The target is a PTS EIIA type-4 domain-containing protein from Eubacteriales.

Target sequence: MVSILIIGHGNFATGALSATRLVAGAPENVYALDFPEGMSAEELKEAMQARLAAIETPEILVMADLAGGTPFRTAVELKMTMPEKQIRVVAGTSMPALMEAAFSSDSMDLAELTADVIQTGVEGFVDWDAQTADEEEPEFEDGL

Starting minibinder sequence: SEEEEIKRLYEEYLKIHRKISDKVYELVKEIPEQKELARKKLGPLEKFLDQIKEEAGKYTLEEALNKFDGVVYMLKLTLRQAREARREWERRQ

Predicted complex (target, then binder):
Amino acid sequence: MVSILIIGHGNFATGALSATRLVAGAPENVYALDFPEGMSAEELKEAMQARLAAIETPEILVMADLAGGTPFRTAVELKMTMPEKQIRVVAGTSMPALMEAAFSSDSMDLAELTADVIQTGVEGFVDWDAQTADEEEPEFEDGL
Amino acid sequence: SEEEEIKRLYEEYLKIHRKISDKVYELVKEIPEQKELARKKLGPLEKFLDQIKEEAGKYTLEEALNKFDGVVYMLKLTLRQAREARREWERRQ
């Protein structure tokens, strides 16, 4: 089982967790840590280290809002200082990526889950106007 | 009651899961790594449908429909991924 830690600026992480609970259930292995206005980078690092240490599973996927932001960089620093944990850090987190992480975290190892989550996140964008030529949904869903 | 309606909807969404899963497996049947990936993605979605049914008494109908919507979204995305995997495999043959 891989545990998921959502991180991000402001209320990104708790907001994303709230949406995930609504559409994917309340998995106990998904956590959130916000970087709100007024928190220092040192305070974030202390909170994140405590959170990572409290997670019981050895494999952790950290899912950040923005690459290169303070939450992302802090996670990378902690990954390097916590050798007993297997930590991977990704950024660019979206709802499709989080849903895949939540649903597949118990069936995949950390490397498999990371690759799958990235692919799903990239493929999760939909432009309504661009998809009209290939409407797969009517073939499968139109009793709905 | 809403609970009875949620359980009725579960049966319909389980049929959708089966229909999409059958198509996914047909697309990837000759690609062993993609077949295993599909199983790891589709299995948990079925378990989540079962959980919605088991906990139906805890939800309003709207809350259950949001969860069913999440399942359908992920099923459709998984099917799209399987179609792309099939196309890539065919290009390499």
């Amino acid at each position: 089982m891989v545990s998921i830690l959502i991180i991000g600026h402001g209320n990104f992480a708790t907001g994303a967790l709230s949406a995930t609970r609504l559409v994917a259930g309340a998995p106990e292995n998904v956590y959130a840590l916000d970087f709100p206005e007024g928190m220092s980078a040192e305070e974030l690092k202390e909170a994140m280290q405590a959170r990572l240490a409290a997670i019981e599973t050895p494999e952790i996927l950290v899912m950040a809002d923005l690459a290169g932001g303070t939450p992302f960089r802090t996670a990378v620093e902690l990954k390097m200082t916590m050798p007993e944990k297997q930590i991977r850090v990704v950024a660019g987190t979206s709802m499709p990526a989080l849903m895949e992480a939540a649903f597949s975290s118990d069936s995949m190892d950390l490397a498999e889950l990371t690759a799958d989550v990235i692919q799903t996140g990239v493929e999760g964008f939909v432009d309504w106007d661009a998809q009209t030529a290939d409407e797969e949904e009517p073939e499968f869903e139109d009793g709905l | 009651s809403e609970e009875e309606e949620i359980k009725r909807l579960y049966e319909e969404y389980l049929k959708i899961h089966r229909k999409i899963s059958d198509k996914v497996y047909e697309l990837v049947k000759e690609i062993p790594e993609q077949k295993e990936l599909a199983r790891k993605k589709l299995g948990p979605l079925e378990k989540f449908l079962d959980q919605i049914k088991e906990e139906a008494g805890k939800y309003t109908l709207e809350e259950a429909l949001n969860k069913f919507d999440g399942v359908v979204y992920m099923l459709k995305l998984t099917l799209r991924q399987a179609r792309e995997a099939r196309r890539e495999w065919e290009r390499r043959q």

All structures and effects on binding described here are computed predictions, not measurements.

## Trial 1

Q: Is predicted binding better after Y73E in the binder's helix 3, or not?

A: Better, yes, and this variant becomes the incumbent, the design to build on. Tyr73 lies against target Pro96 and Met99 and hydrogen-bonds to the Gly124 backbone, whereas Glu73 has no stable partner. Elsewhere, binder Gln81 gains contact with target Gln119, and binder Leu77 loses target Thr120. These changes do not readily explain the gain.

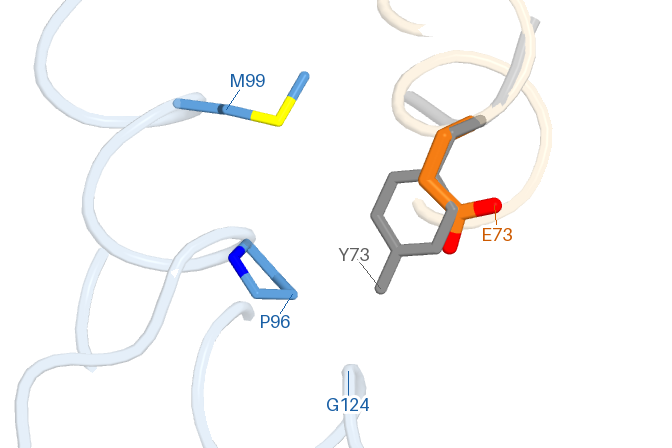
Y73E, with the old side chain in gray, the new one in orange, and target Pro96, Met99 and Gly124 in blue. These views use one predicted model apiece and draw its polar contacts as dashes; the text counts only contacts that most of the models share.

## Trial 2

Q: Is the effect of Q81R on predicted affinity positive, negative, or null?

A: Essentially null, so the incumbent stays. In helix 3, Gln81 hydrogen-bonds to target Thr120 and Glu123. Arginine trades those bonds for a salt bridge to Glu123 while still touching Gln119, apparently an even exchange.

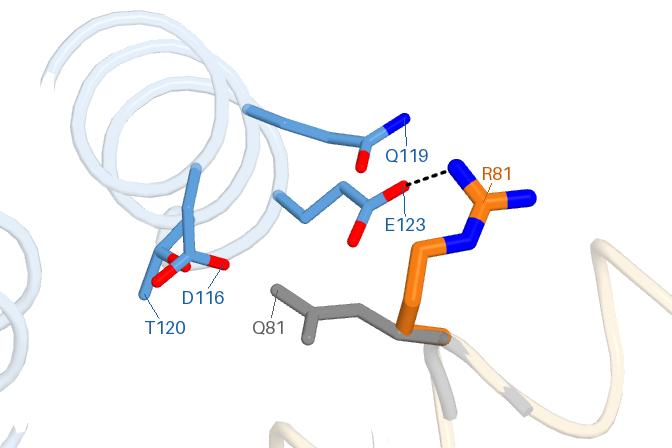
Q81R beside target Gln119, Thr120 and Glu123.

## Trial 3

Q: Should the K41M variant bind worse than the incumbent?

A: Yes, it is predicted to bind far worse. Lys41, in helix 2, forms salt bridges with target Glu100 and Asp116 and touches Met108. With methionine, the binder cannot be placed reliably. Methionine is similarly long but neutral, suggesting that this acidic patch needs the positive charge.

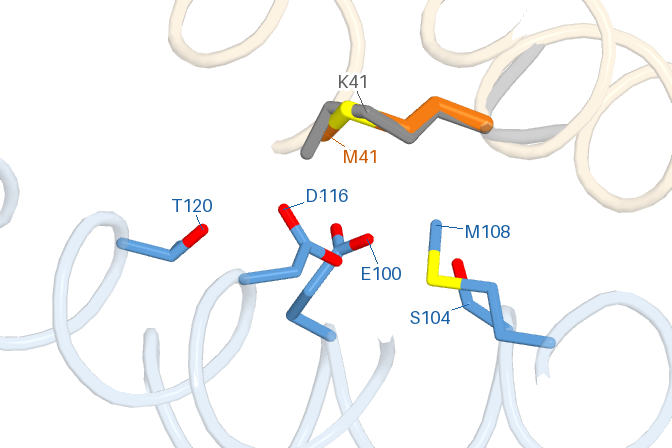
K41M overlaid on the incumbent's pose, with target Glu100, Met108 and Asp116.

## Trial 4

Q: How does R83M rate as a modification to binding?

A: Most likely neutral, by prediction, and it is not kept. Arg83, in helix 3, has no lasting target contact in the incumbent, and methionine only grazes target Glu136 and Pro138. Contacts gained elsewhere bring no evident benefit.

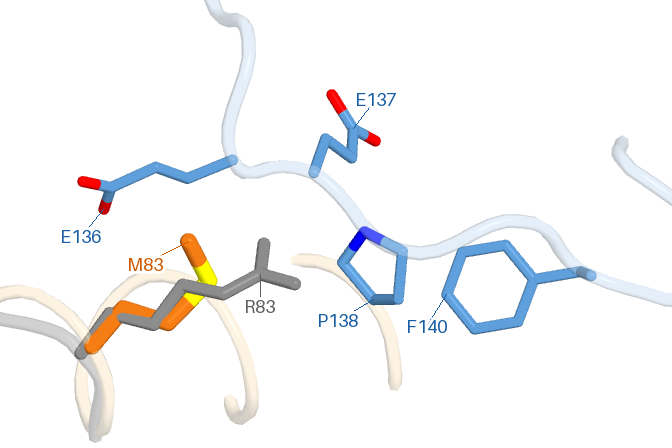
R83M near target Glu136 and Pro138.

## Trial 5

Q: Is predicted binding better after K76A, or not?

A: No, it is worse. Lys76, in helix 3, has no stable partner in the incumbent, while alanine touches target Phe140, so the contacts leave the loss unexplained. Lysine does pair with target Glu137 in the starting design, and its charge may help near the target's acidic tail.

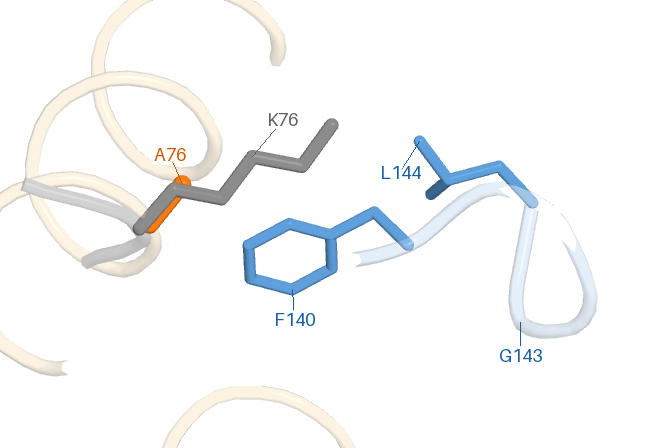
K76A with target Phe140, Gly143 and Leu144.

## Trial 6

Q: Is the computed effect of I16F on affinity positive, negative, or null?

A: About null, and the incumbent stands. Ile16, in helix 1, makes no persistent contact, while phenylalanine reaches target Pro138, Glu139 and Phe140. Other helix 1 residues also meet this tail, but extra contact with a possibly flexible loop need not help.

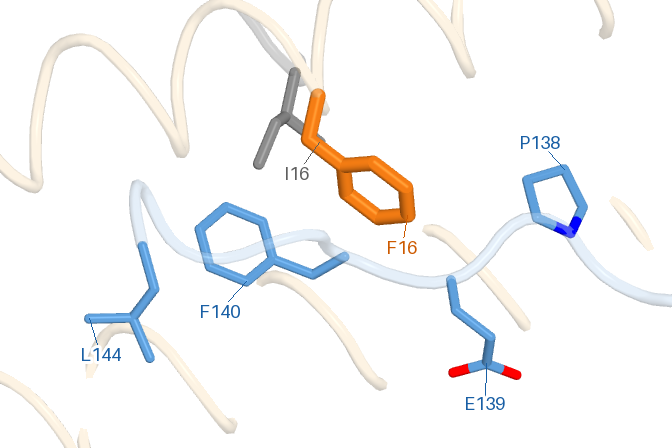
I16F alongside target Pro138, Glu139 and Phe140.

## Trial 7

Q: Is the K67I variant expected to bind worse than the incumbent?

A: Yes, worse. Lys67, in helix 3, donates a hydrogen bond to the backbone of target Leu22. Isoleucine's side chain cannot, and rests against target Gly25 instead. Binder Pro44 also loses target Phe103, and either loss could contribute.

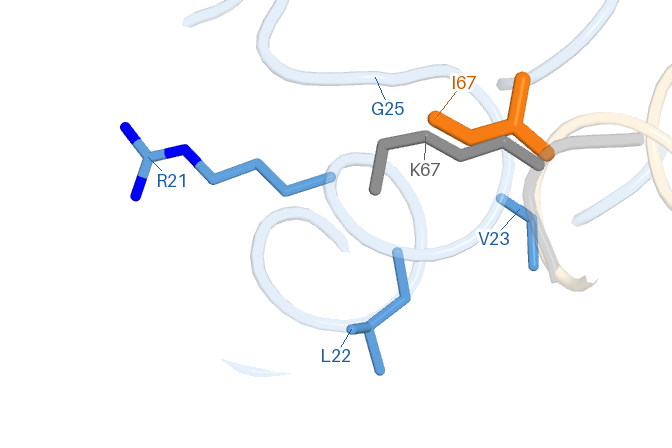
K67I near target Leu22, Val23 and Gly25.

## Trial 8

Q: How does K19G+K40L+P44Y+L77V rate as a change to binding?

A: Very harmful, the prediction says, with no dependable bound arrangement. Leucine cannot reproduce the salt bridge from binder Lys40 to target Glu112, and tyrosine adds bulk where binder Pro44 meets target Phe103. Glycine may destabilize helix 1, where Lys19 has no regular target partner, and valine shortens binder Leu77, which only skims the target. No single substitution can be blamed.

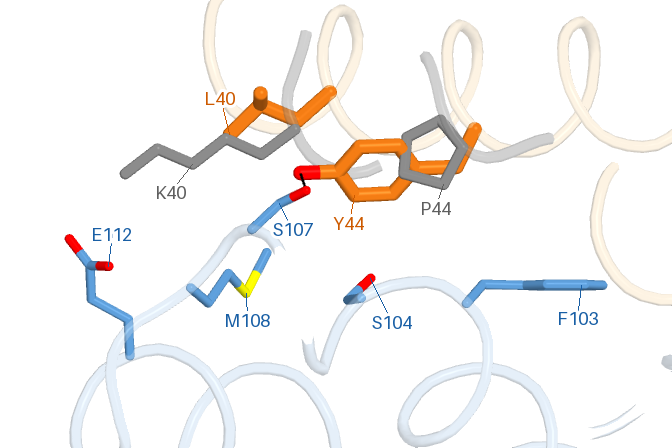
P44Y+K40L with target Phe103, Ser107, Met108 and Glu112.

## Trial 9

Q: Is modelled binding better after M74F, or not?

A: No, it is far worse. Both helix 3 side chains contact target Met99, Glu100 and Phe103. However, binder Lys67 loses its hydrogen bond to target Leu22, and binder Gln81 loses target Gln119. The rigid ring may fit poorly and displace the helix.

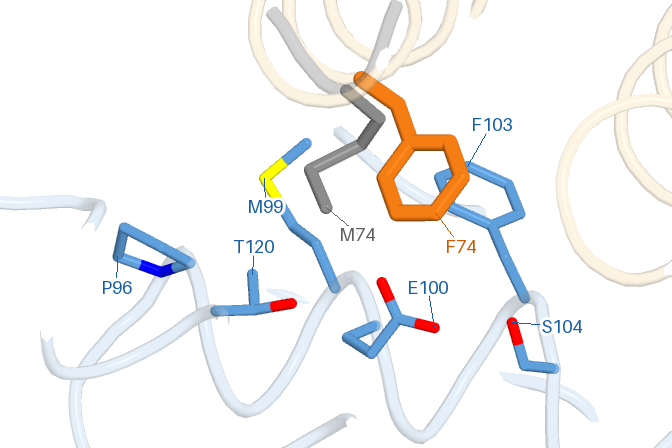
M74F among target Met99, Glu100 and Phe103.

## Trial 10

Q: Is the effect of M74L on predicted affinity positive, negative, or null?

A: Negative, so binder Met74 stays. Leucine retains target Met99 and Phe103 but loses Glu100, and gains elsewhere do not compensate. Since both a ring and a branched chain do worse, the site seems to suit methionine's slender, flexible shape.

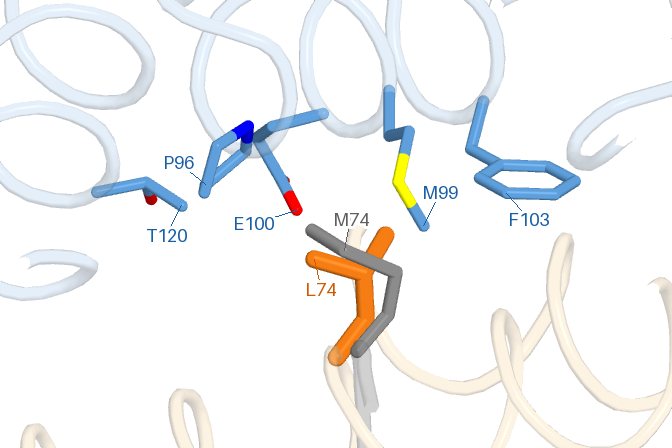
M74L among target Met99, Glu100 and Phe103.

## Trial 11

Q: Should the P44A variant bind worse than the incumbent?

A: Yes, it is predicted to be worse. Alanine touches target Phe103 as proline does, but binder Lys40 loses target Ser107, and binder Gln81 loses its hydrogen bond to target Glu123. A new salt bridge from binder Lys47 to target Asp106 does not offset this. Proline may shape helix 2 to position its neighbors.

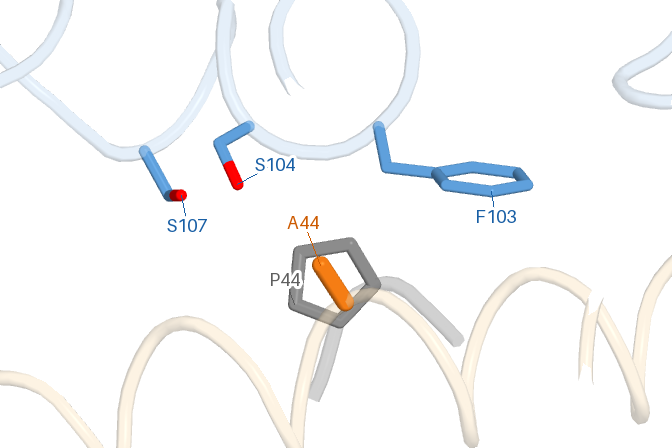
P44A beside target Phe103, Ser104 and Ser107.

## Trial 12

Q: How does K19H rate as a modification to predicted binding?

A: Neutral, most likely, and it is set aside. Lys19, in helix 1, has no consistent target partner, and histidine merely brushes target Glu139. The position appears peripheral.

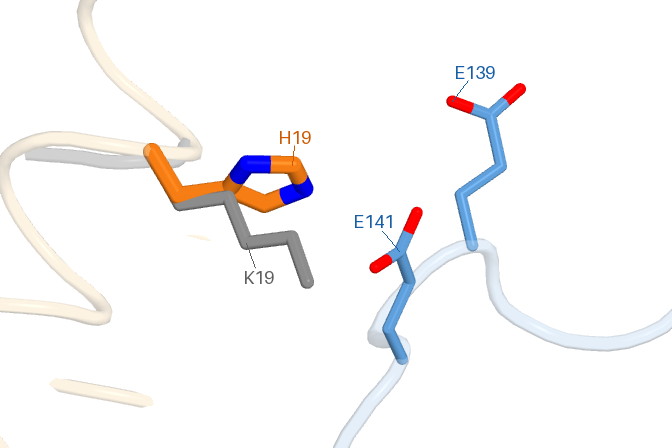
K19H near target Glu139 and Glu141.

## Trial 13

Q: Is computed binding better after N66F, or not?

A: Not better; it is about unchanged, and the incumbent stays. Asn66, in helix 3, lightly touches target Leu22 and Val23. Phenylalanine settles against Leu22, a reasonable hydrophobic pairing that seems to add little.

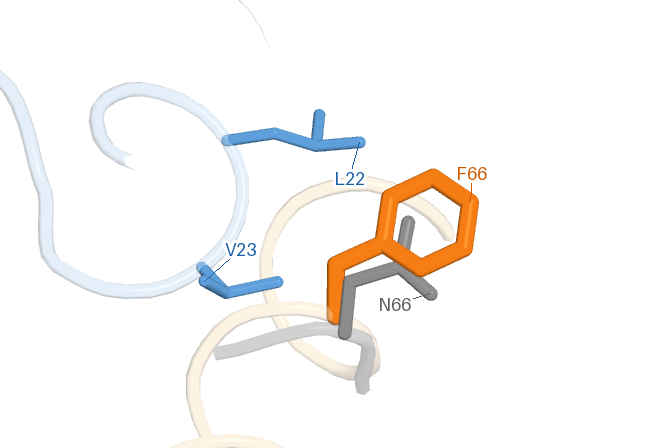
N66F beside target Leu22 and Val23.

## Trial 14

Q: Is the effect of K40R on modelled affinity positive, negative, or null?

A: Negative, so lysine remains. Both helix 2 residues make a backbone hydrogen bond with target Ser107, lie against Ser107 and Met108, and form a salt bridge with Glu112. The contacts do not explain the loss.

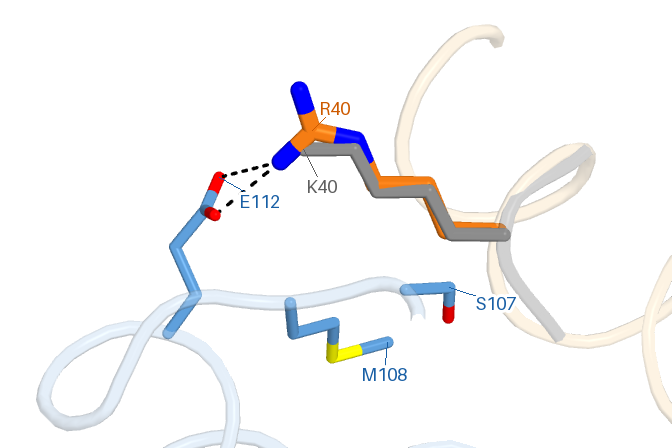
K40R with target Ser107, Met108 and Glu112.

## Trial 15

Q: Should the Q81L variant bind worse than the incumbent?

A: No, it is predicted to bind better, and Q81L joins Y73E in the incumbent. Leucine gives up glutamine's hydrogen bonds to target Thr120 and Glu123 and rests against Gln119 and Glu123. Binder Lys41 now hydrogen-bonds to target Thr120, and binder Arg80 forms a salt bridge with target Glu123. Leucine may supply nonpolar contact while others satisfy the polar groups, a rearrangement not seen with Q81R.

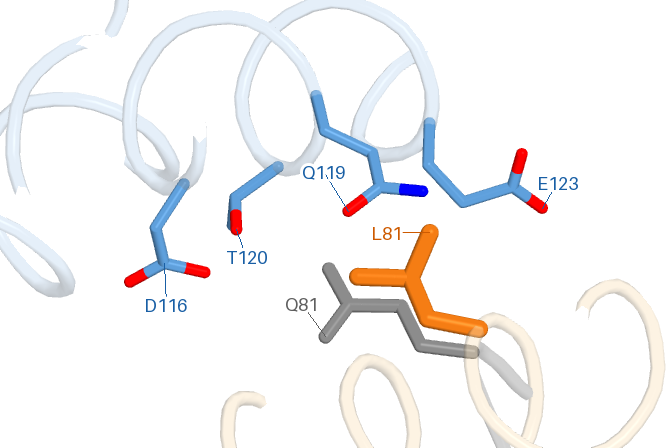
Q81L beside target Gln119, Thr120 and Glu123.

## Trial 16

Q: How does E46K+K67F+L77I+E84R rate as a modification to predicted binding?

A: Beneficial, most likely, and all four substitutions enter the incumbent. In helix 3, E84R replaces a like-charge approach to target Glu123 with a salt bridge. L77I keeps target Glu123 and Gly124 and adds Pro96 and Thr120. K67F trades the hydrogen bond to target Leu22 for a ring lying across Leu22, Val23 and Gly25. Position 46, in helix 2, has no stable target contact before or after. Better charge pairing and fit may both help, but no substitution can be credited alone.

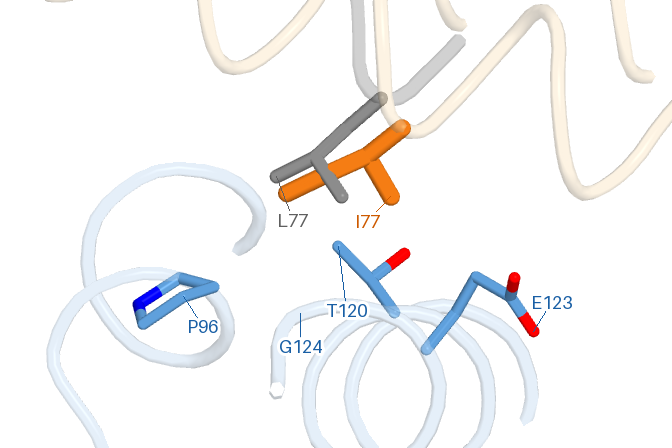
L77I among target Pro96, Thr120, Glu123 and Gly124.

## Trial 17

Q: Is predicted binding better after K41N, or not?

A: No, it is far worse, and no trustworthy complex emerges. Binder Lys41 bridges target Glu100 and Asp116 and hydrogen-bonds to Thr120. Asparagine is polar but short and uncharged. Together with K41M, this suggests that neither polarity nor length can replace the charge.

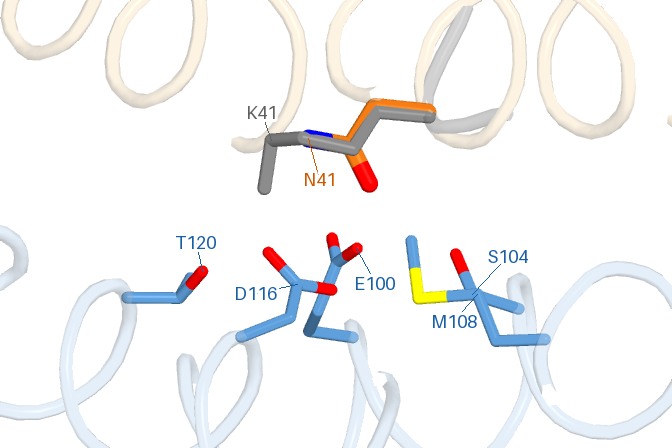
K41N overlaid on the incumbent's pose, with target Glu100, Asp116 and Thr120.

## Trial 18

Q: Is the computed effect of R8K+Y13L+L37Y+K76N on affinity positive, negative, or null?

A: Negative, and the set is dropped. In helix 2, L37Y turns a glancing touch into contact with target Met108 and a hydrogen bond to Asp116. However, R8K and K76N lose salt bridges to target Asp142 and Glu137, respectively, and Y13L loses target Phe140. Binder Pro44 and Met74 also part from target Phe103. The losses plausibly outweigh the gain, though their shares are unknown.

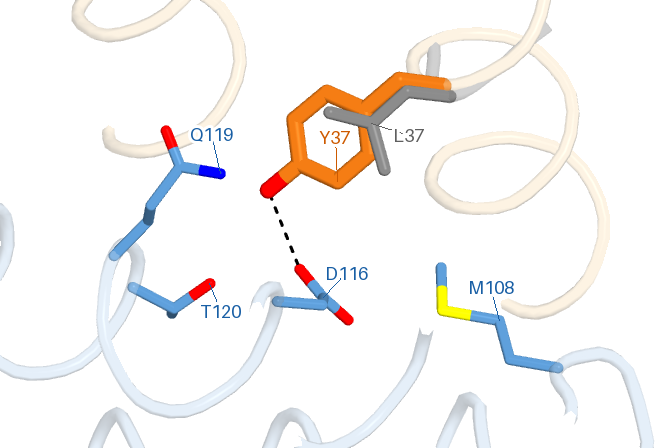
L37Y near target Met108 and Asp116.

## Trial 19

Q: Is the L79Y variant expected to bind worse than the incumbent?

A: No, about the same, and the incumbent stays. Leu79, in helix 3, makes no sustained target contact, and tyrosine only just reaches target Glu136, probably too little to matter.

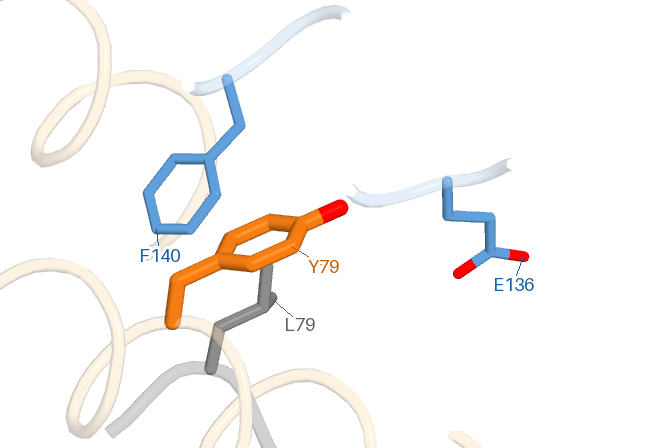
L79Y near target Glu136 and Phe140.

## What this target wants

The best design carries E46K+K67F+Y73E+L77I+Q81L+E84R. It is predicted to bind far better than the start, and its interface is modelled with confidence.

Final sequence: SEEEEIKRLYEEYLKIHRKISDKVYELVKEIPEQKELARKKLGPLKKFLDQIKEEAGKYTLEEALNFFDGVVEMLKITLRLARRARREWERRQ

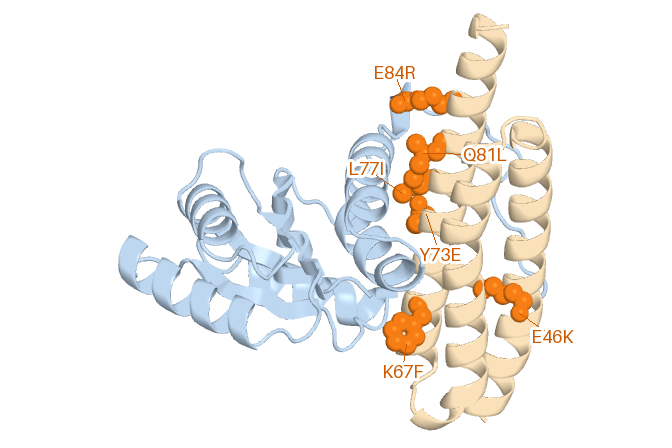
The final complex, with the target in pale blue, the binder in pale orange, and side chains that differ from the start as orange spheres.

The predictions favor an interface carried by binder helices 2 and 3. The clearest preferences are a positively charged Lys41 between target Glu100 and Asp116, and a flexible Met74 against target Met99, Glu100 and Phe103. They also favor retaining binder Lys40 beside target Ser107 and Glu112, Pro44 on target Phe103, and Lys76 near the target's acidic tail. Binder Leu45 and Phe48 also cover target Phe103 but are untested.

Along helix 3, the predictions prefer glutamate to tyrosine at 73 and leucine to glutamine or arginine at 81. Aromatic Phe67, branched Ile77 and a positive Arg84 facing target Glu123 are favored as a group with binder Lys46.

The predictions argue against neutral residues at binder positions 41 and 76, a ring or branch at 74, arginine at 40, alanine at 44 and isoleucine at 67. Extra aromatic bulk at binder positions 16, 66 or 79 offers no clear predicted advantage.